Mutating a minibinder against phosphopantetheine adenylyltransferase

The target was a bacterial phosphopantetheine adenylyltransferase.

Target sequence: MSVNRRIAVYPGTFDPITLGHIDVLRRAGHIFDHVMVAVAPSDSKSPWFSLDERLAMAREACSDLPNVSVETLSGLTAEFARSRGAAVIIRGLRKFSDFEFEFDLAHANRLLAPEIETVVLMPSKEQFVTSSSFVKDIARHRIAAAADFVPPCVMPRLKAKMATLSK

Starting binder, 68 residues: QEEIKFLTPEEFFEYFEEEYAEEAEEIRENGGDDEEDLEELEKRFEKFKEYFMKAFDGGNIKFVIFLD

Predicted structure:
């Protein structure tokens, strides 16, 4: 199997995709010829949005990024990346408390696919606080303020979700 | 414009050292059990330092970091 050093995979739940994720993708687009956003079907937490909703938002949000595609993450991230001929797994890092997890994850992925490297990118200072969890917290208190932290396509879905949660 | 910059291990550590200091200040300003909360924060930062040393000690760790 040939590994293309110009292809990277960016895995995550994207519940929802945020401007912090977009910032990472823009930076990655200056490094790699192609970046595959790999949306995890589930995680150990209850996502606000279904897999189909998260895929739709990610595709719409990335539509202006010419070297980005969006797929469902199937199986283990390292094996998915290998099957797509990617040489790199991209991870975002925002807080020092997350370093232990990211180190352990990168180590495990190297054991599974030693030819694939993990690259950690930090978002800009403007997007440092912007995570899916932060967006959800803002939406609970003042939904209009969430517009500053998400792609425009996300806002209608956030508003609809908040309408159902307020019951 | 965002730029791609490679940080030295020292610059990377300093970035999170600033985060630690800011979080400690917020704990002191918000009151409550600030001694206990500060101790818990310190434990989390010591854990970060442990993993940081593993990542960069001897140059044997094989992942690359790109920062703003």
């Amino acid at each position: 199997m040939s590994v293309n050093r110009r292809i990277a995979v960016y895995p995550g739940t994207f519940d929802p995709i945020t401007l912090g994720h977009i910032d990472v993708l823009r930076r990655a687009g200056h490094i790699f010829d192609h970046v595959m956003v790999a949306v995890a079907p589930s995680d150990s937490k209850s996502p606000w949005f279904s897999l189909d909703e998260r895929l739709a938002m990610a595709r719409e949000a990335c539509s202006d990024l010419p070297n980005v595609s969006v797929e469902t993450l199937s199986g283990l991230t390292a094996e998915f990346a290998r099957s797509r001929g990617a040489a790199v797994i991209i991870r975002g890092l925002r807080k020092f408390s997350d370093f232990e997890f990211e180190f352990d994850l990168a180590h495990a992925n190297r054991l599974l696919a030693p030819e694939i490297e993990t690259v950690v990118l930090m978002p800009s200072k403007e997007q440092f606080v912007t995570s899916s969890s932060f967006v959800k917290d803002i939406a609970r208190h003042r939904i209009a303020a969430a517009a500053d932290f998400v792609p425009p396509c996300v806002m209608p879905r956030l508003k609809a979700k908040m309408a159902t949660l307020s019951k | 414009q965002e730029e791609i910059k490679f940080l030295t291990p020292e610059e990377f550590f300093e970035y999170f050292e600033e985060e630690y200091a800011e979080e400690a200040e917020e704990i002191r300003e918000n009151g409550g059990d600030d001694e206990e909360d500060l101790e818990e924060l310190e434990k989390r930062f010591e854990k970060f330092k442990e993993y940081f040393m593993k990542a960069f000690d001897g140059g044997n760790i094989k992942f690359v970091i790109f920062l703003d």

All structures and outcomes described here were computed, and none was measured in an experiment.

Trial 1. The starting binder, which served as the first reference, received Y51K/I65V. Its Y51 had rested against target F99, E100 and F103 and hydrogen-bonded to E100, while its I65 had touched target V120. These mutations worsened predicted binding and were dropped. The variant could not be placed reliably on the target. Lysine might have complemented E100 but was probably a poor substitute for a ring, although the shorter side chain at position 65 could also have mattered.

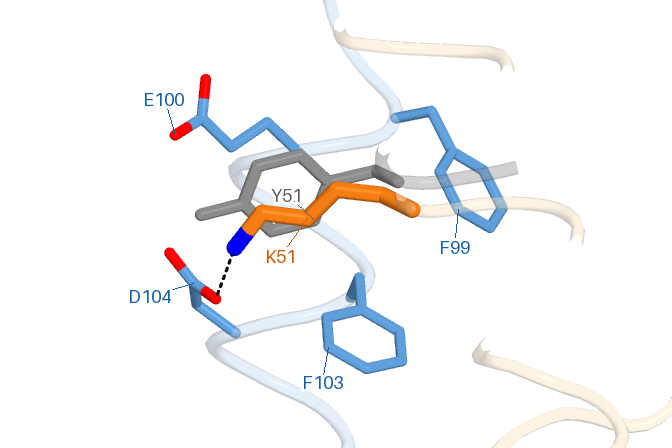
Binder Y51K near target F99, E100, F103 and D104, with the old side chain gray, the new one orange and target residues blue. In every panel, a dashed line is a polar contact in that particular model; the text goes by what most predictions agree on, which may be fewer bonds.

Trial 2. F45K/F48E replaced two phenylalanines in the binder's second helix. Both had contacted target F96, and F48 had also reached target F99. Our model suggested that the pair hindered recognition of the target, so the reference stood. No trustworthy pose emerged. Charged groups are costly to bury against aromatic rings, a likely explanation, though neither mutation was tested alone.

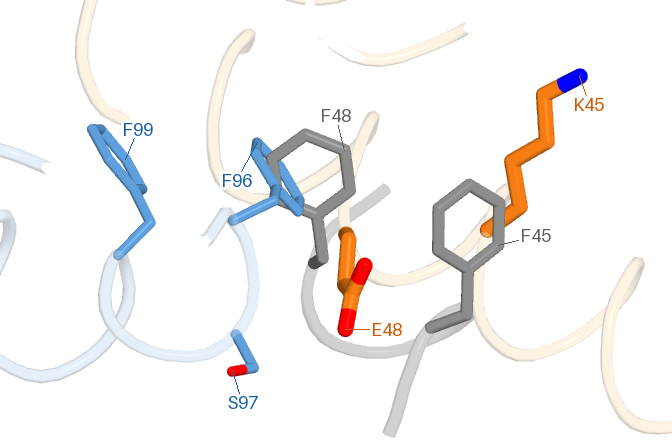
Binder F45K/F48E with target F96, S97 and F99.

Trial 3. Y51E alone exchanged the binder tyrosine that lay on target F99, E100 and F103 for an acid. According to the prediction, the variant bound worse than the reference, and it was discarded. Its position on the target was uncertain. Glutamate presumably gave up the aromatic packing while bringing a negative charge close to that of E100.

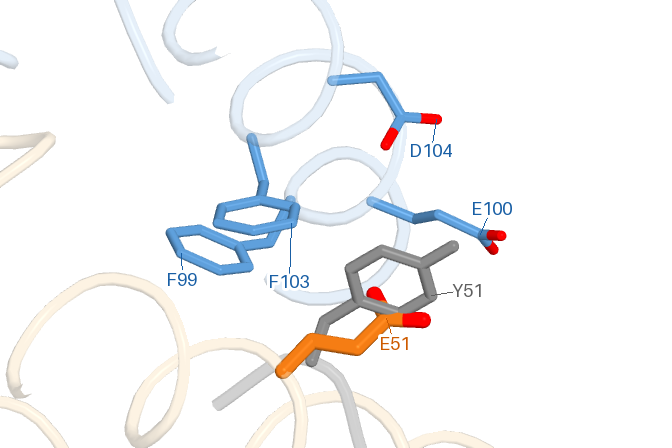
Binder Y51E with target F99, E100, F103 and D104.

Trial 4. L41M/Y51K altered binder L41, which had touched target F96, and again removed the tyrosine from target F99, E100 and F103. With these mutations, engagement was expected to be impaired, and neither was kept. The model settled on no dependable arrangement. The effect of methionine was not isolated, but every variant so far with a charge at position 51 had lost ground, suggesting that the ring mattered.

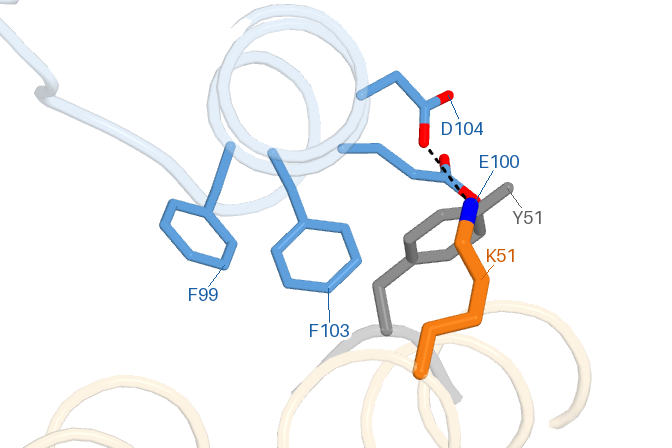
Binder Y51K with target F99, E100, F103 and D104.

Trial 5. E2Y/N60L changed two binder loop residues. E2 had sat near the like charge of target D23, and N60 had made no lasting contact. The pair improved predicted binding and became the reference. Y2 now lay against target R27 and H30, and L60 against target F103, A106, H107 and R110. Binder K47 gained a salt bridge to target E100, binder F52 reached target F99, and binder G59 formed a backbone hydrogen bond to target R110. Meanwhile, binder F12 left target L93 and F99, and binder I61 left target F103. Relief of charge repulsion and added hydrophobic burial were both plausible causes, and their shares could not be separated.

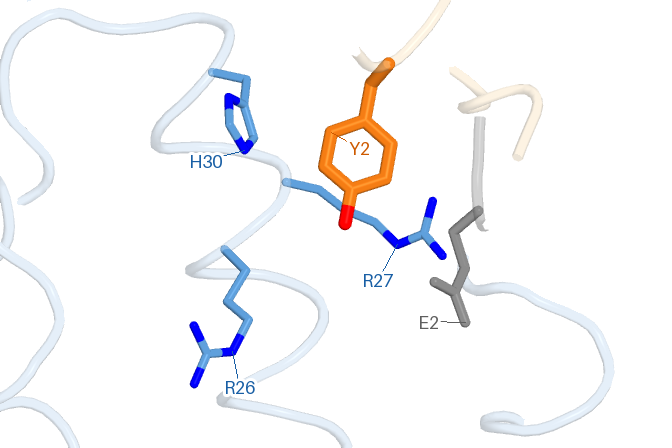
Binder E2Y with target R26, R27 and H30, the old binder laid onto the new pose.

Trial 6. F52W enlarged the binder ring that had just come into contact with target F99. In the model, this made the binder far less sticky toward the target, and it was rejected. No credible complex was obtained. The bulkier indole probably did not fit, either at the interface or against the rest of the binder.

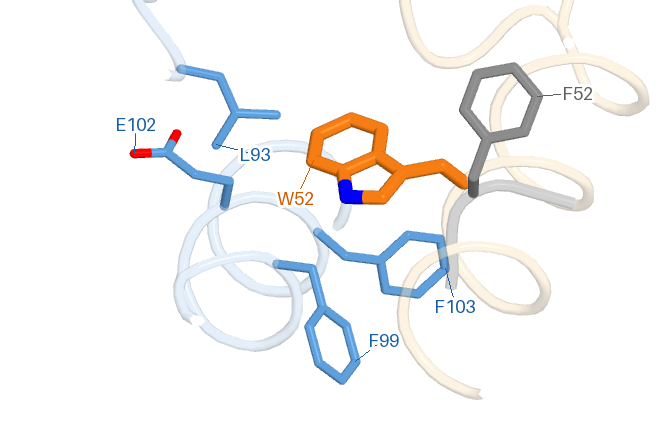
Binder F52W with target L93, F99, E102 and F103.

Trial 7. Consider next E18D/E19R/Y51F. Binder E18 had formed a salt bridge with target K125, binder E19 had lain on target K95 and F96, and binder Y51 had hydrogen-bonded to target E100. The combination worsened predicted binding and was set aside. D18 had no steady partner, and R19 touched target F128 instead of K95 and F96. F51 kept the packing on target F99, E100 and F103 but lacked the hydroxyl for the hydrogen bond. Any of these losses could have contributed.

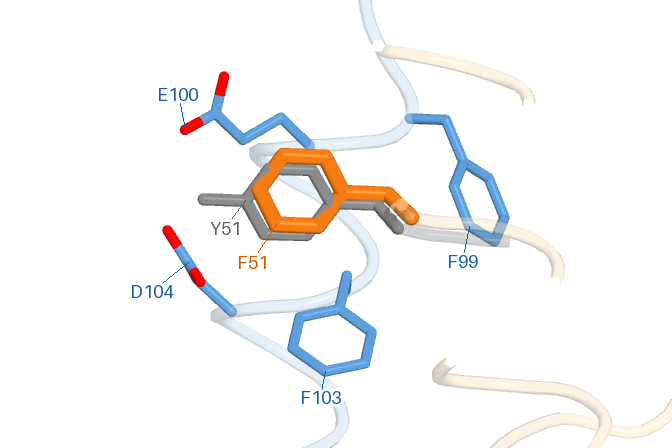
Binder Y51F with target F99, E100, F103 and D104.

Trial 8. F12Y/E19Q/F48Y added hydroxyls to binder F12, which had touched target M122, and binder F48, which had touched target F96 and F99. It also neutralized binder E19 beside target K95 and F96. Our model suggested that recognition was severely hindered, so the reference was retained. The variant had no well-defined pose. Burying hydroxyls without partners may have been costly, as may removing the negative charge near K95.

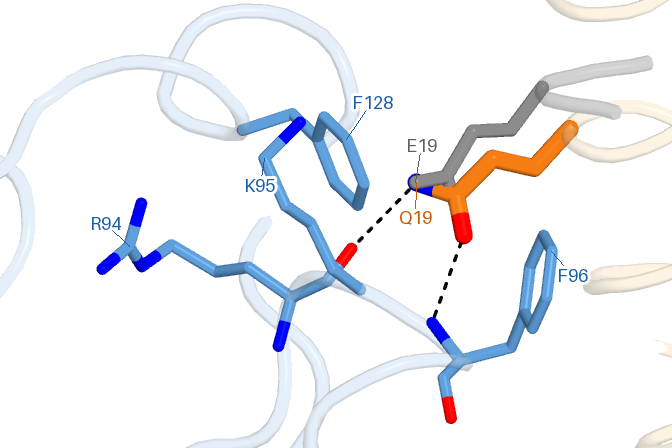
Binder E19Q with target R94, K95, F96 and F128.

Trial 9. R44L replaced a binder arginine that had only grazed target F96 and S97. According to the prediction, the variant bound about as well as the reference, and it was not adopted. Leucine packed against both residues, while the salt bridge from binder E18 to target K125 disappeared. The gain and loss may have cancelled, or both may have been minor.

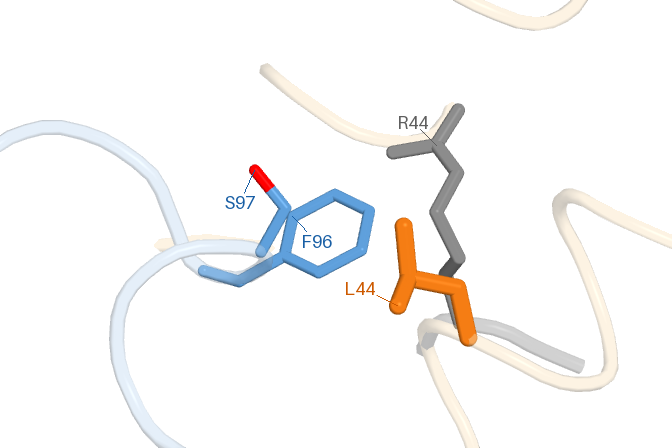
Binder R44L with target F96 and S97.

Trial 10. F52W/A55R/L60E changed three binder residues. F52 had contacted target F99, A55 had contacted target F99 and F103, and L60 had covered target F103, A106, H107 and R110. Engagement was expected to be greatly impaired, and the set was dropped. The model could not dock the variant with confidence. F52W had been very damaging alone, so the two new charges, though poorly suited to aromatic neighbors in principle, could not be judged.

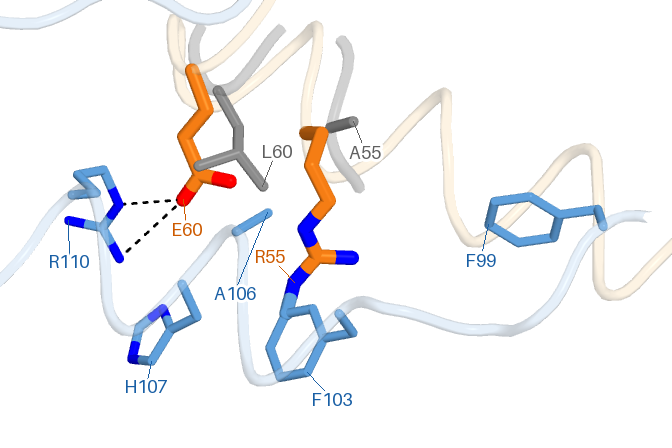
Binder A55R/L60E with target F99, F103, A106, H107 and R110.

Trial 11. V64I added a methyl group in the binder's second strand, where V64 had touched target L121 and paired through backbone hydrogen bonds with target V120 and M122. It made essentially no difference to predicted binding, and valine stayed. I64 only brushed V120 and M122, and the salt bridge between binder E18 and target K125 was lost. The contacts did not explain why this cost so little.

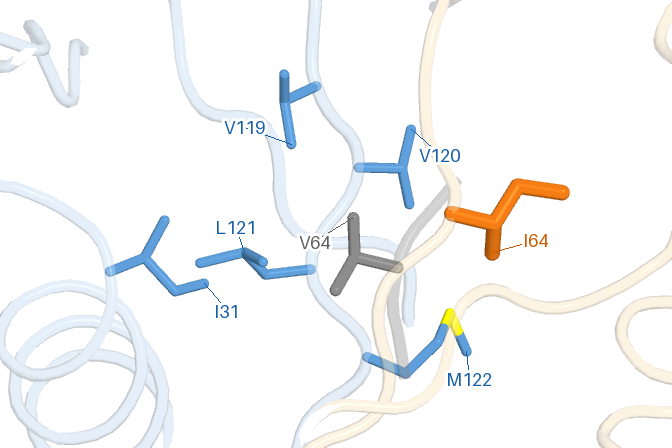
Binder V64I with target I31, V119, V120, L121 and M122.

Trial 12. Q1T changed the binder's first residue, which had made only glancing contact with target H30. The modelled binder was neither more nor less sticky to any clear degree, and the reference stood. Threonine found no stable partner, suggesting that this terminal position contributed little.

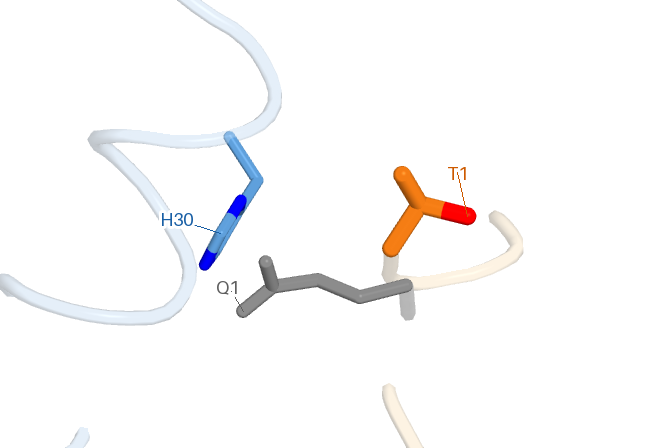
Binder Q1T with target H30.

Trial 13. Consider now F45W/F48Y/Y51E. Binder F45 had rested on target F96, binder F48 on target F96 and F99, and binder Y51 on target F99, E100 and F103. Together the mutations greatly worsened predicted binding and were discarded. No reliable pose remained. Y51E had already been harmful in the starting binder, and extra bulk at 45 or a hydroxyl at 48 may have further disturbed the aromatic cluster.

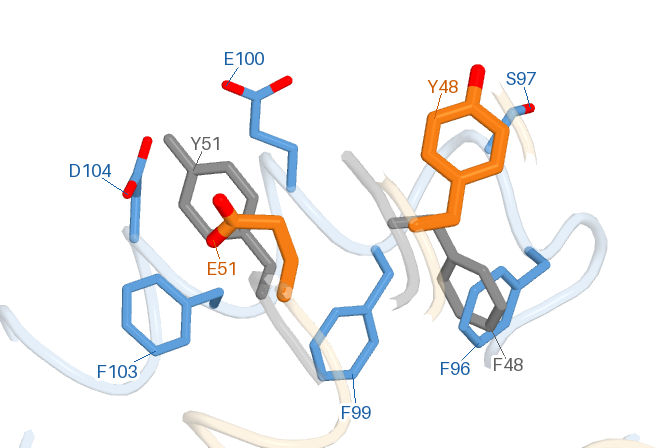
Binder F48Y/Y51E with target F96, S97, F99, E100, F103 and D104.

Trial 14. Y15W/R44K replaced binder Y15, which had packed against target M122 and hydrogen-bonded to the backbone of target P123, and binder R44, at the fringe of target F96 and S97. Our model suggested that the pair strongly hindered recognition, and it was rejected. The binder's placement became uncertain. Since position 44 had tolerated leucine, the large tryptophan was the likelier cause, though it was not tested alone.

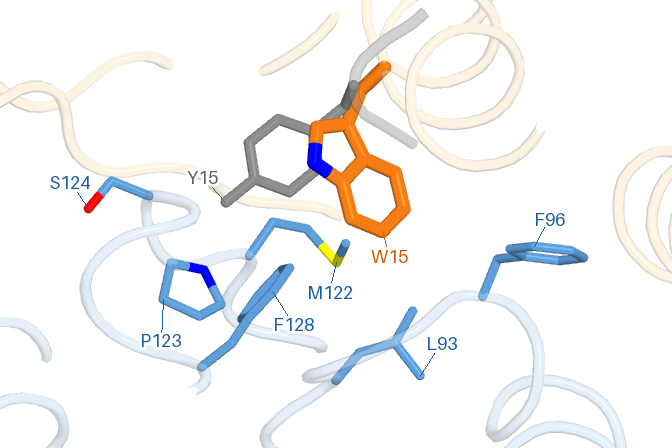
Binder Y15W with target L93, F96, M122, P123, S124 and F128.

Trial 15. F16I/A55V/K62W touched three parts of the binder. F16 had nestled among target L93, K95, F96 and M122, and A55 against target F99 and F103. K62 had formed a salt bridge with target E117 and backbone hydrogen bonds with target T118 and V120. According to the prediction, the variant bound far worse than the reference, so it was dropped. It yielded no convincing pose. Losing the ring at 16, crowding position 55 and removing the salt bridge were all possible causes.

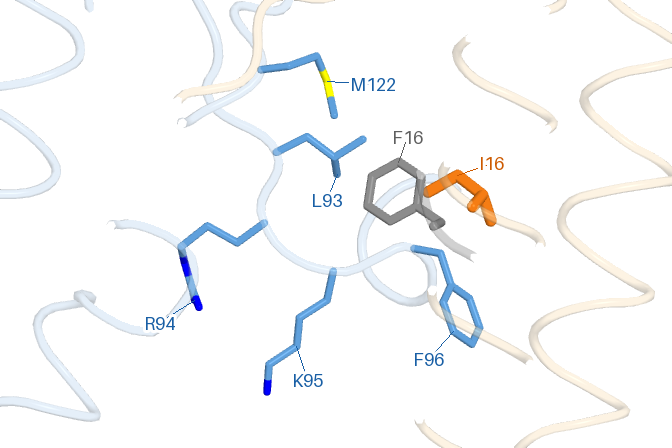
Binder F16I with target L93, R94, K95, F96 and M122, the variant laid onto the earlier design's pose.

Trial 16. F66V shrank a binder strand residue that had lain against target R27, I31 and L121. With this mutation, engagement was expected to be enhanced, and the variant became the reference. V66 touched target R27, H30 and I31 and made a backbone hydrogen bond to R27. Binder F12 regained target L93, binder F16 reached target F128, and binder V64 reached target V119, although binder Y2 left R27. Valine is compact and favors strands, so it probably let the binder seat more closely.

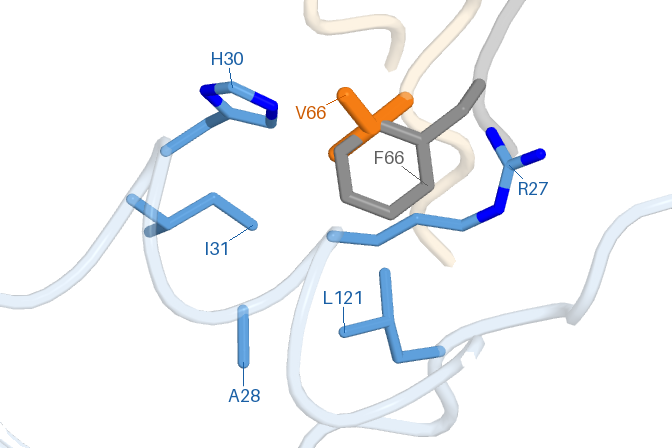
Binder F66V with target R27, A28, H30, I31 and L121.

Trial 17. F52V/K54L/G58M altered the binder's second helix. F52 had touched target F99, K54 had touched target F103, and G58 had made a backbone hydrogen bond to target R110. The set improved predicted binding and was kept. V52 and L54 retained those partners, while M58 added packing on F103 and preserved the hydrogen bond. Binder F12 gained target V120 and binder F16 gained target R94, but binder Y15 lost its bond to target P123. A more hydrophobic surround for F103 was a plausible reason, as was replacing glycine in a helix, but no single mutation could be credited.

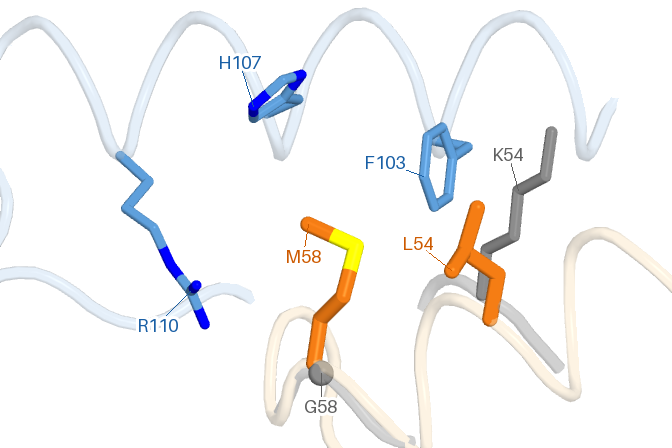
Binder K54L/G58M with target F103, H107 and R110.

The best design overall carried E2Y/F52V/K54L/G58M/N60L/F66V. It was predicted to bind far better than the starting binder, with a confidently modelled interface.

Final binder: QYEIKFLTPEEFFEYFEEEYAEEAEEIRENGGDDEEDLEELEKRFEKFKEYVMLAFDMGLIKFVIVLD

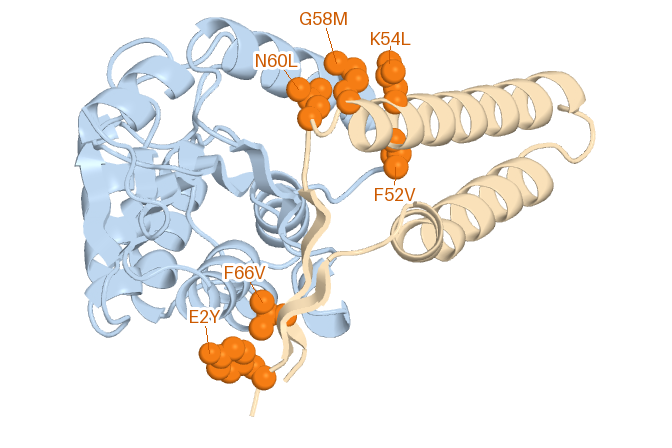
The whole final complex, with the target pale blue, the binder pale orange and side chains that differ from the start as orange spheres.

The predictions favored a binder that covered the target's F96, F99 and F103 with nonpolar side chains. Binder F16, Y20, F45 and F48 surrounded F96, while binder Y51 spanned F99 and F103 and hydrogen-bonded to target E100. Aliphatic residues at binder positions 52, 54, 55, 58, 60 and 61 completed this patch. Nearby, binder F12, Y15 and F16 covered target M122.

The favored design also paired the backbone of binder K62 and V64 with target T118, V120 and M122. It placed a compact valine at binder position 66 against target R27, H30 and I31, and a tyrosine rather than an acid at binder position 2. Salt bridges joined binder K47 to target E100 and binder D68 to target R27. Binder positions 1, 44 and 64 each tolerated a substitution without predicted gain.

The predictions argued most directly against glutamate at binder position 51 and tryptophan at 52. Evidence from combined mutations also cautioned against lysine at 51, charges at 45 and 48, hydroxyls at 12 and 48, tryptophan at 15 and loss of the ring at 16. Overall, they favored keeping the central aromatic contacts and extending hydrophobic cover at their edge.